# Nanobody substitutions against a HigA antidote protein

The target is the HigA family addiction module antidote protein from Acidaminococcus.

Target sequence: MSNTIVYEDGTAFHPGSYLEDLLDDWQMTPAQFAHKLGKPLETVDQLLAGEIPVDLELASKLEEATEISAAAWLNLQFMFDEKVEAHKK

Starting nanobody, numbered sequentially along the chain: EVQLVESGGGLVQPGGSLTLSCAASGFTGGGYLMAWYRQAPGKKRELVAGISIAGRTKYMDSVKGRFTISRDNAKNSVYLQMNSLRAEDTAVYYCARVEFDPGNPLRNYTSWGQGTLVTVSS

Predicted complex (target, then binder):
């Protein structure tokens, strides 16, 4: 699995998939981003892999590191969770 | 234009409770997130709790288990139940409505209320 889950009627994008795109655009490594974020490299690797959720603390740190609002990161997590939940039944 | 009016702030002793309310007025469209932010003197405004239109919630760690966000979509209202209040919860609390650009979910537009002061003091 990765930060993306493909269903027949659509795709669920973990917030990590958006971060992956940003790092590619910026040509920034996960290690460089971890320093900017103030979190261990392991945390950034897990986020990029879609293995941990964005909670409000992480959303706030993402805002500081990316200048994309904490609310936007939180919304991406809500959208992912809602899409995943919709396909468990 | 969206207008947000907070109420329910006040002075309370540690361990006490308050309920904040936020009523939205004006015409709005589309999906949106409702949130409570707070700002203590000399600190940055921080996101305390958020609730999606579908009712999913997230909380900052320091308030989890003590605060509950809820919304009533029919009344265009959002609430924050605050229990077990601590001195560090002292802040001006702001209600926010966050609308997301349908073409780019990383972009958003936030409407803010005027704020309501919560003071937790012995």
């Amino acid at each position: 699995m990765s930060n993306t889950i493909v269903y027949e009627d659509g795709t669920a994008f973990h917030p990590g998939s958006y971060l992956e795109d940003l790092l590619d655009d910026w040509q920034m490594t996960p290690a460089q981003f971890a320093h900017k974020l103030g979190k261990p490299l392991e945390t950034v690797d897990q986020l990029l892999a879609g293995e941990i959720p964005v909670d409000l603390e992480l959303a706030s740190k993402l805002e500081e590191a990316t200048e994309i609002s904490a609310a936007a990161w939180l919304n991406l997590q809500f959208m992912f969770d809602e899409k995943v939940e919709a396909h468990k039944k | 234009e969206v207008q947000l009016v907070e109420s329910g702030g006040g002075l309370v002793q540690p361990g006490g409770s308050l309920t904040l309310s936020c009523a939205a007025s004006g015409f709005t469209g589309g999906g949106y997130l409702m949130a409570w932010y707070r700002q203590a003197p000399g600190k940055k405004r921080e996101l305390v709790a958020g609730i999606s239109i579908a009712g999913r919630t997230k909380y900052m760690d320091s308030v989890k288990g003590r605060f509950t966000i809820s919304r009533d979509n029919a009344k265009n209202s959002v609430y924050l139940q605050m229990n077990s209040l601590r001195a560090e919860d002292t802040a001006v609390y702001y209600c926010a409505r966050v609308e997301f650009d349908p073409g780019n979910p990383l972009r958003n537009y936030t409407s803010w209320g005027q704020g309501t002061l919560v003071t937790v003091s012995s």

All structures and outcomes here are computed predictions, so real binding may differ.

## K58S

Is K58S a predicted gain, loss, or wash?

Result: A gain. In the binder's CDR2, Lys58 rests against target Leu56, Leu74 and Phe78. Serine keeps the Leu74 and Phe78 contacts and hydrogen-bonds to the Leu56 backbone, suggesting that a small polar group suits this spot. Although binder Lys44 loses its salt bridge to target Glu64, this candidate becomes the current lead.

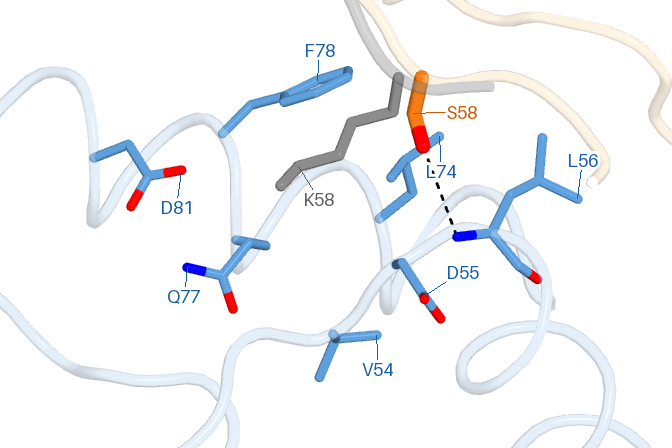
K58S near target Leu56, Leu74 and Phe78, with the old side chain gray, the new one orange and target residues blue. Dashes in these pictures mark polar contacts in a single prediction; the text follows the consensus of the predictions, so the two can differ.

## L33A

Is L33A expected to compromise binding?

Result: Yes, predicted binding is severely compromised. Leu33 in CDR1 lies against target Phe78, whereas alanine meets Asn75 instead, and binder Ser58 loses its hydrogen bond. Alanine is probably too short to cover the aromatic ring. The current lead keeps leucine.

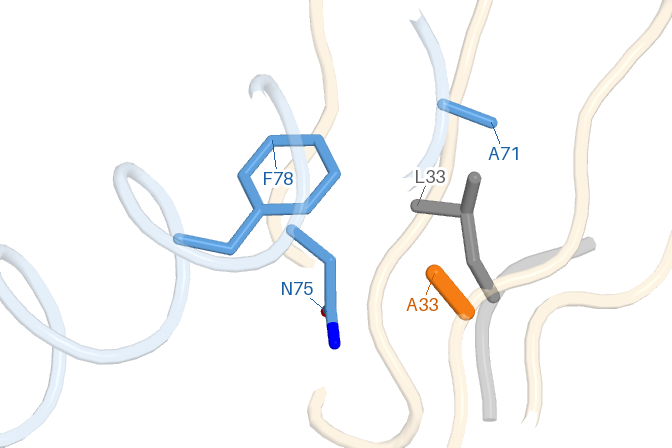
L33A beside target Ala71, Asn75 and Phe78.

## L33S/A54L

Does L33S/A54L gain or lose predicted affinity compared with the current lead?

Result: It loses predicted affinity and is set aside. Binder Ser33 trades contact with target Phe78 for a hydrogen bond to Asn75, while Leu54 in CDR2 touches target Glu82 as alanine does. Binder Arg56 and Ser58 lose their hydrogen bonds to the target backbone. Uncovering Phe78 is a plausible cost, though either substitution may contribute.

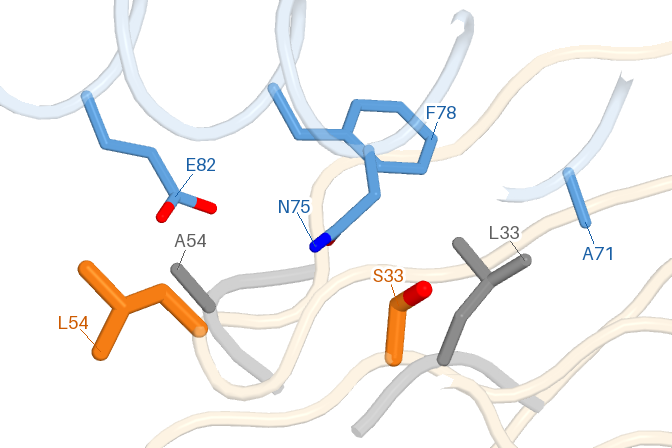
L33S/A54L with target Ala71, Asn75, Phe78 and Glu82.

## A54V/S58T

Does A54V/S58T strengthen modelled binding?

Result: No, modelled binding gets much weaker, and neither substitution is kept. Binder Val54 still meets target Glu82. Binder Thr58 stays against target Leu74 and Phe78 but lacks the hydrogen bond to Leu56. Its extra methyl group may turn the hydroxyl away, although an effect of valine cannot be excluded.

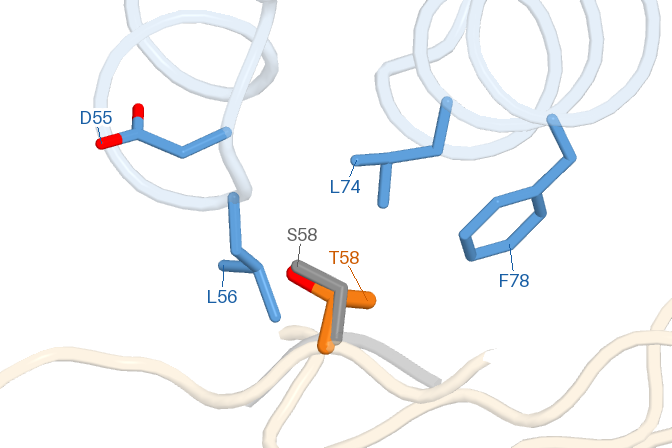
S58T among target Asp55, Leu56, Leu74 and Phe78.

## R56G

Does R56G retain, exceed, or fall short of the current lead's predicted binding?

Result: It roughly retains it. Arg56 in CDR2 lies along target Phe78, Asp81 and Glu82 and hydrogen-bonds to the Asp81 backbone. Glycine only grazes Phe78, so arginine's contacts apparently bring little net benefit, perhaps because holding a flexible side chain still has a cost. The current lead is unchanged.

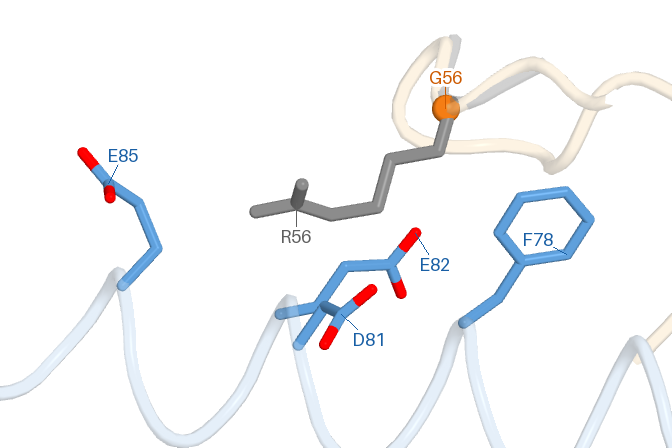
R56G near target Phe78, Asp81, Glu82 and Glu85.

## F100T

Quick check on F100T: predicted gain, loss, or wash?

Result: A loss. Phe100 in CDR3 covers target Ala71, Ala72 and Asn75, while threonine offers only a hydrogen bond to Asn75. The small alanines likely leave a stretch of helix better suited to a broad nonpolar ring. Phenylalanine stays.

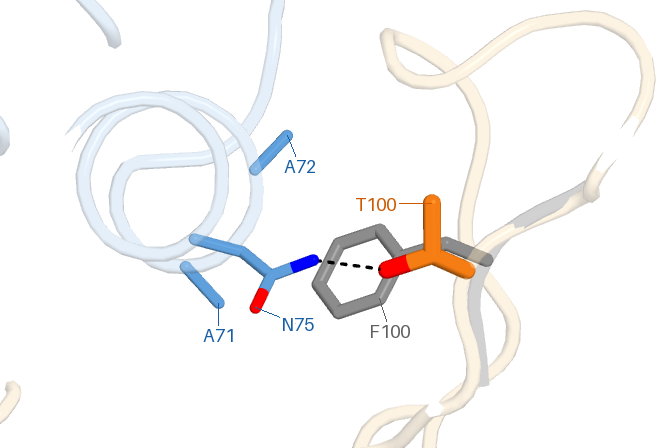
F100T beside target Ala71, Ala72 and Asn75.

## I51M/R56Y

Does I51M/R56Y compromise predicted binding?

Result: It doesn't; predicted binding strengthens, and this candidate becomes the current lead. Binder Tyr56 contacts target Phe78, Asp81 and Glu82 without arginine's hydrogen bond to the backbone. Binder Met51, like isoleucine, only brushes Phe78. An aromatic ring beside Phe78 could explain the gain, but neither substitution is tested alone.

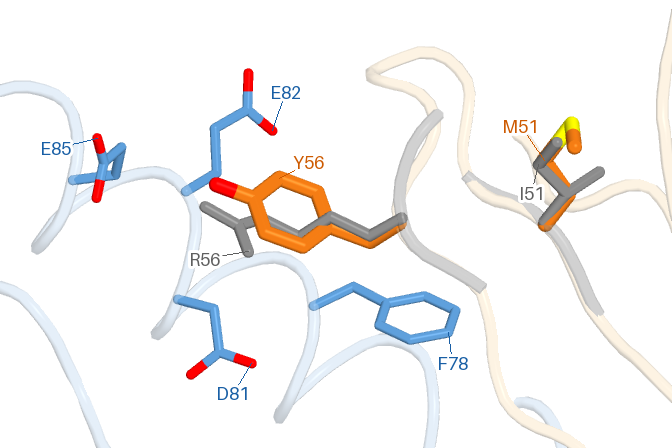
I51M/R56Y with target Phe78, Asp81, Glu82 and Glu85.

## Y56V/V98M

Is Y56V/V98M expected to gain or lose affinity against the current lead?

Result: It loses a great deal of predicted affinity and is dropped. Binder Val56 reaches target Phe78 but no longer Asp81 or Glu82. In CDR3, Met98 keeps valine's contact with target Ala71, while Asn108 loses its hydrogen bond to target Ser69. Since glycine is tolerated at binder position 56, crowding by methionine is a reasonable but unproven suspect.

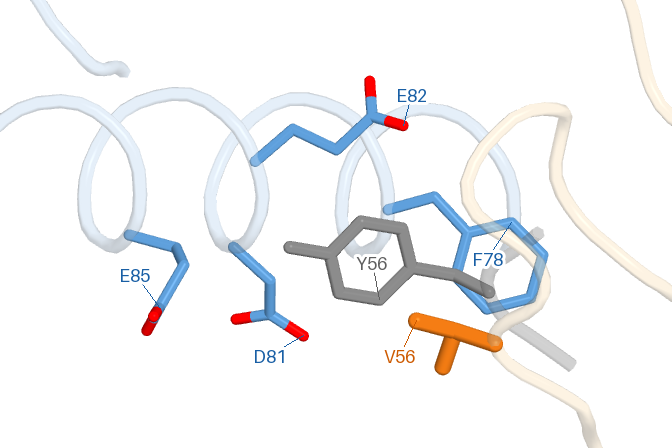
Y56V near target Phe78, Asp81 and Glu82.

## L106Y

Does L106Y strengthen computed binding?

Result: No, computed binding gets weaker. Leu106 in CDR3 nestles among target Tyr18, Ile68 and Leu76. Tyrosine loses the Leu76 contact, as does neighboring binder Pro105. A flat ring with a polar tip seems to fit this hydrophobic patch less well, so leucine remains.

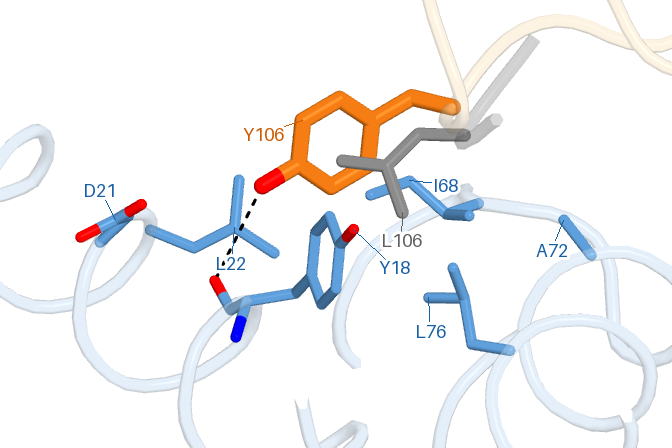
L106Y among target Tyr18, Leu22, Ile68 and Leu76.

## Y59F/L106W

Does Y59F/L106W retain, exceed, or fall short of the current lead's modelled binding?

Result: It falls short and is not kept. Binder position 59 skims target Leu56 with either ring. Binder Trp106 keeps leucine's partners and also reaches target Trp73, so the contacts do not explain the decline. Tryptophan's bulk or the missing tyrosine hydroxyl might be responsible.

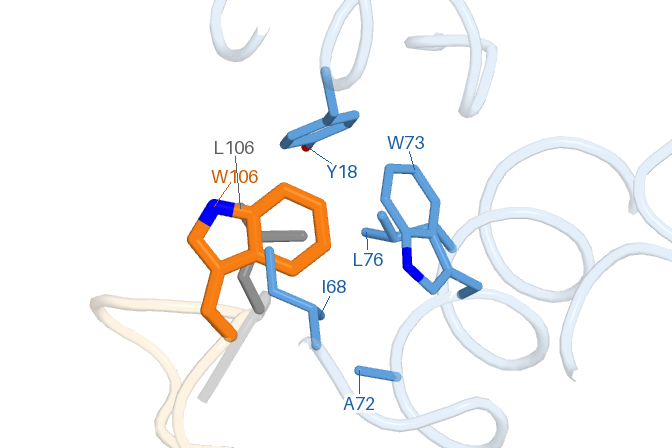
L106W with target Tyr18, Ile68, Trp73 and Leu76.

## A54Y/V98L

Is A54Y/V98L a computed gain, loss, or wash?

Result: A loss. Binder Tyr54 makes fuller contact with target Glu82, binder Tyr56 gains a hydrogen bond to that glutamate, and binder Leu98 still meets target Ala71. These contacts offer no clear cause, though one of the larger side chains may strain the fit. The current lead stands.

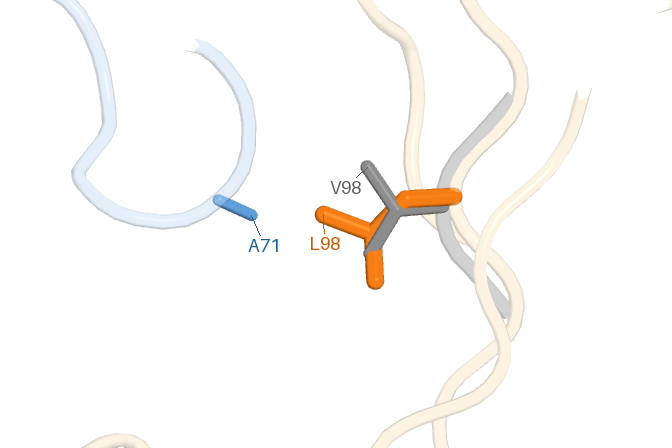
V98L beside target Ala71.

## L33Y/S58L

Is L33Y/S58L predicted to compromise binding?

Result: Yes, severely, and it is discarded. In the current lead, Leu33 contacts target Asn75 and Phe78, and Ser58 bonds to the backbone of target Leu56. The candidate cannot be placed reliably on the target, so its contacts are unknown. Leucine lacks serine's hydroxyl, and both substitutions add bulk that may crowd Phe78.

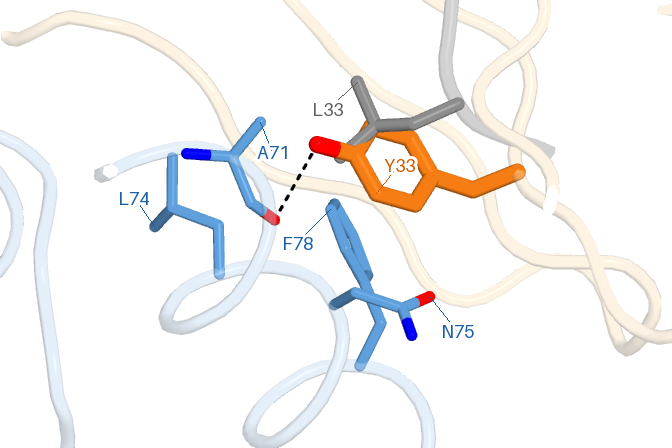
L33Y with target Ala71, Leu74, Asn75 and Phe78.

## T57E/F100R

Does T57E/F100R gain or lose modelled affinity relative to the current lead?

Result: It loses modelled affinity, and neither substitution carries forward. Glu57 in CDR2, like threonine, hardly reaches target Phe78. Binder Arg100 leaves target Ala71, Ala72 and Asn75 for Met79, while binder Pro105 and Leu106 lose target Leu76. This echoes F100T, although an added negative charge near the target's acidic residues could also matter.

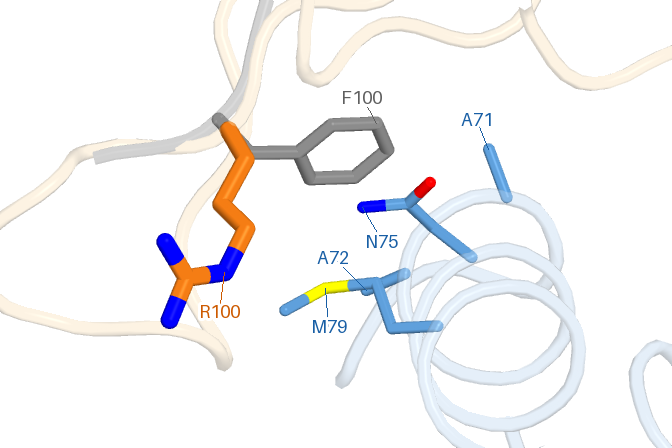
F100R near target Ala71, Ala72, Asn75 and Met79.

## S58Y

Is S58Y expected to strengthen binding?

Result: No, predicted binding gets far weaker, so serine stays. Binder Ser58 fits against target Leu74 and Phe78 while bonding to the Leu56 backbone; with tyrosine, no dependable arrangement of the complex emerges. The site may accommodate a flexible lysine yet lack room for a rigid ring.

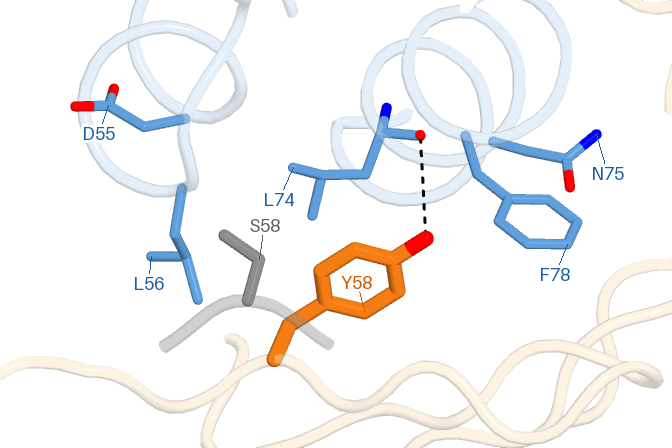
S58Y with target Leu56, Leu74 and Phe78.

## L33S/L106I

Does L33S/L106I retain, exceed, or fall short of the current lead's computed binding?

Result: It falls far short, and both leucines remain. Binder Leu33 normally meets target Asn75 and Phe78, and binder Leu106 meets target Tyr18, Ile68 and Leu76. The candidate's placement is too uncertain to read new contacts. The loss agrees with other replacements of Leu33, but isoleucine's share is unknown.

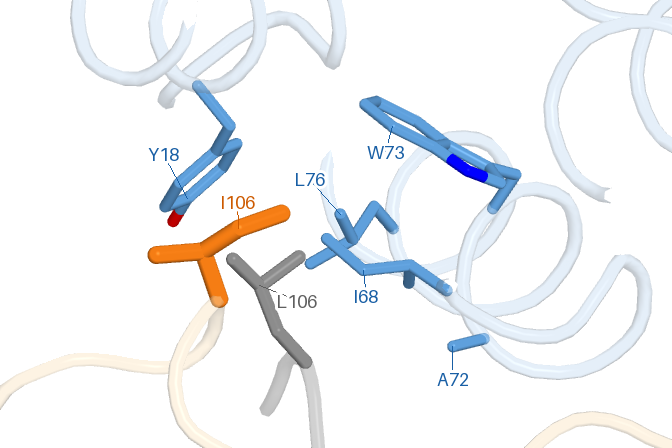
L106I with target Tyr18, Ile68 and Leu76.

## G31N/G50P

Quick check on G31N/G50P: modelled gain, loss, or wash?

Result: A gain, making this the current lead. In CDR2, Gly50 scarcely meets target Phe78, whereas proline presses against Leu74 and Phe78. In CDR1, Gly31 has no stable partner, and asparagine lightly touches target Asn75 and Met79.

Elsewhere, binder Ser58 gives up target Leu74, binder Leu106 exchanges target Leu76 for Leu22, and binder Asp61 is no longer close to the like charge of target Asp55. Proline plausibly fills a hydrophobic gap, though its effect is not isolated.

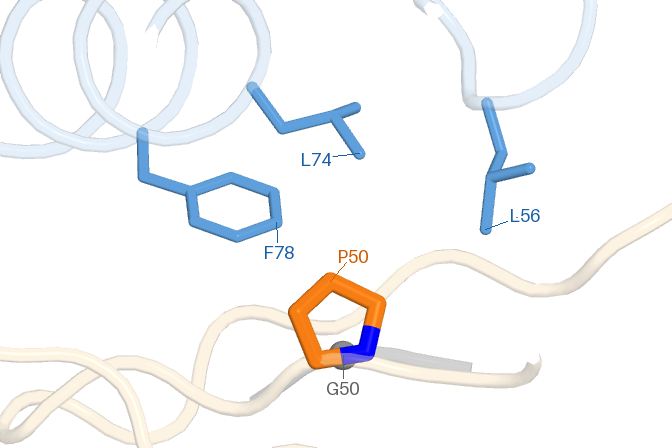
G50P beside target Leu56, Leu74 and Phe78.

## Y56S/T110I

Does Y56S/T110I compromise modelled binding?

Result: No, modelled binding is essentially intact. Binder Ser56 keeps target Phe78 and gives up tyrosine's packing against Asp81 and Glu82. It and binder Ser52 now hydrogen-bond to Glu82, which may compensate. Position 110 in CDR3 makes no lasting target contact either way. The current lead is unchanged.

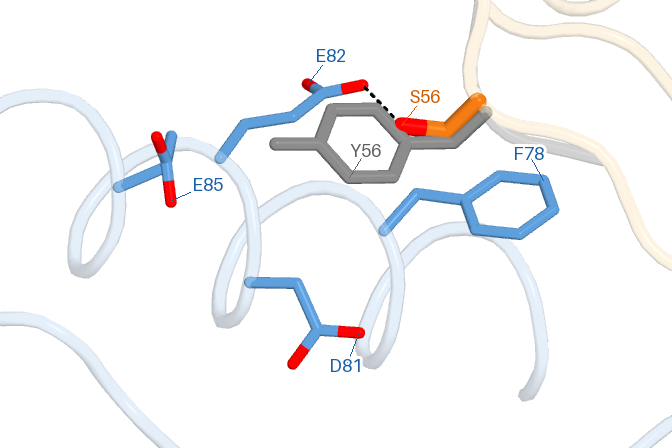
Y56S near target Phe78, Asp81 and Glu82.

## N31I

Does N31I gain or lose expected affinity compared with the current lead?

Result: Neither; expected affinity is about the same. Binder Ile31 rests on target Met79, where asparagine only brushes Asn75 and Met79. This contact seems too peripheral to matter much, and asparagine is kept.

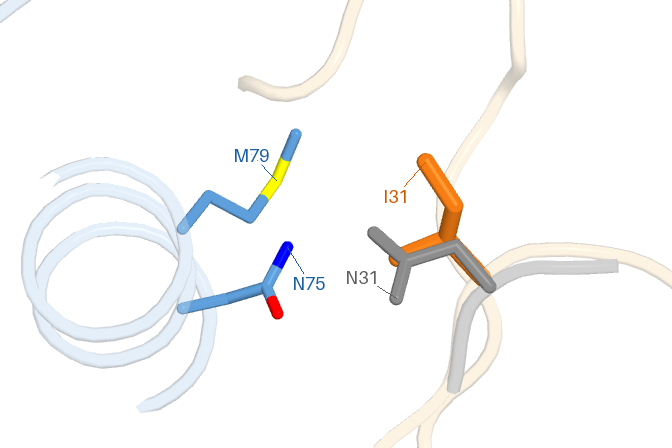
N31I beside target Asn75 and Met79.

## Y59I

Does Y59I strengthen predicted binding?

Result: No, predicted binding stays about the same. Both residues at this CDR2 position make only glancing contact with target Leu56, which probably explains why the ring is dispensable. The current lead keeps tyrosine.

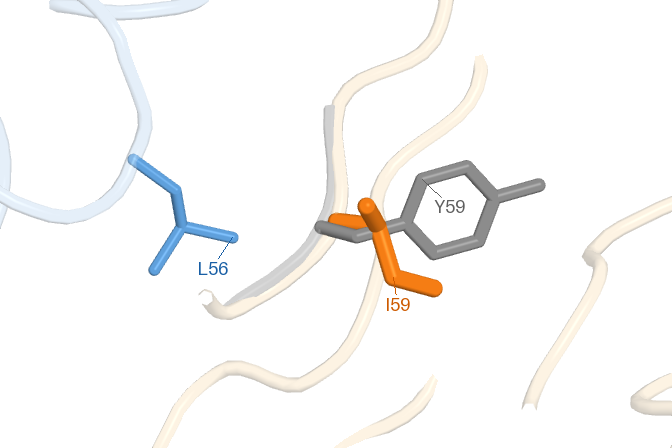
Y59I near target Leu56.

## G31N/G50P/I51M/R56Y/K58S

The best design overall carries these five substitutions. Its predicted binding is far better than the starting nanobody's, and its interface is modelled with confidence.

Final sequence: EVQLVESGGGLVQPGGSLTLSCAASGFTGGNYLMAWYRQAPGKKRELVAPMSIAGYTSYMDSVKGRFTISRDNAKNSVYLQMNSLRAEDTAVYYCARVEFDPGNPLRNYTSWGQGTLVTVSS

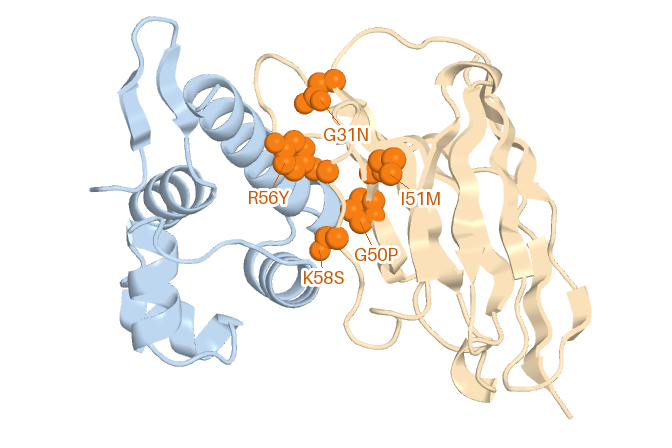
The final complex, with the target pale blue, the binder pale orange and side chains that differ from the start as orange spheres.

## What this target wants from a binder

The predictions favor close nonpolar packing around target Leu74 and Phe78. Binder Leu33 and Pro50 supply it, the latter assessed only together with Asn31. Beside them, binder position 58 does best with a small serine that can hydrogen-bond to the backbone of target Leu56.

In CDR3, they favor compact Val98 on target Ala71 and aromatic Phe100 across target Ala71, Ala72 and Asn75. Binder Pro105 and Leu106 cover the target's hydrophobic Tyr18, Leu22, Ile68 and Leu76, while binder Asn108 bonds to target Ser69.

Binder Tyr56 is favored together with Met51, though candidates with glycine or serine at position 56 hold their ground. Binder positions 31 and 59 both accept isoleucine.

The predictions argue against shrinking binder Leu33, placing branched or aromatic residues at 58, making 100 polar or charged, and enlarging 106. Candidates with larger residues at 54 or 98 also fare worse, though always alongside another substitution. Throughout, an added contact or hydrogen bond appears to count for less than preserving a snug hydrophobic fit.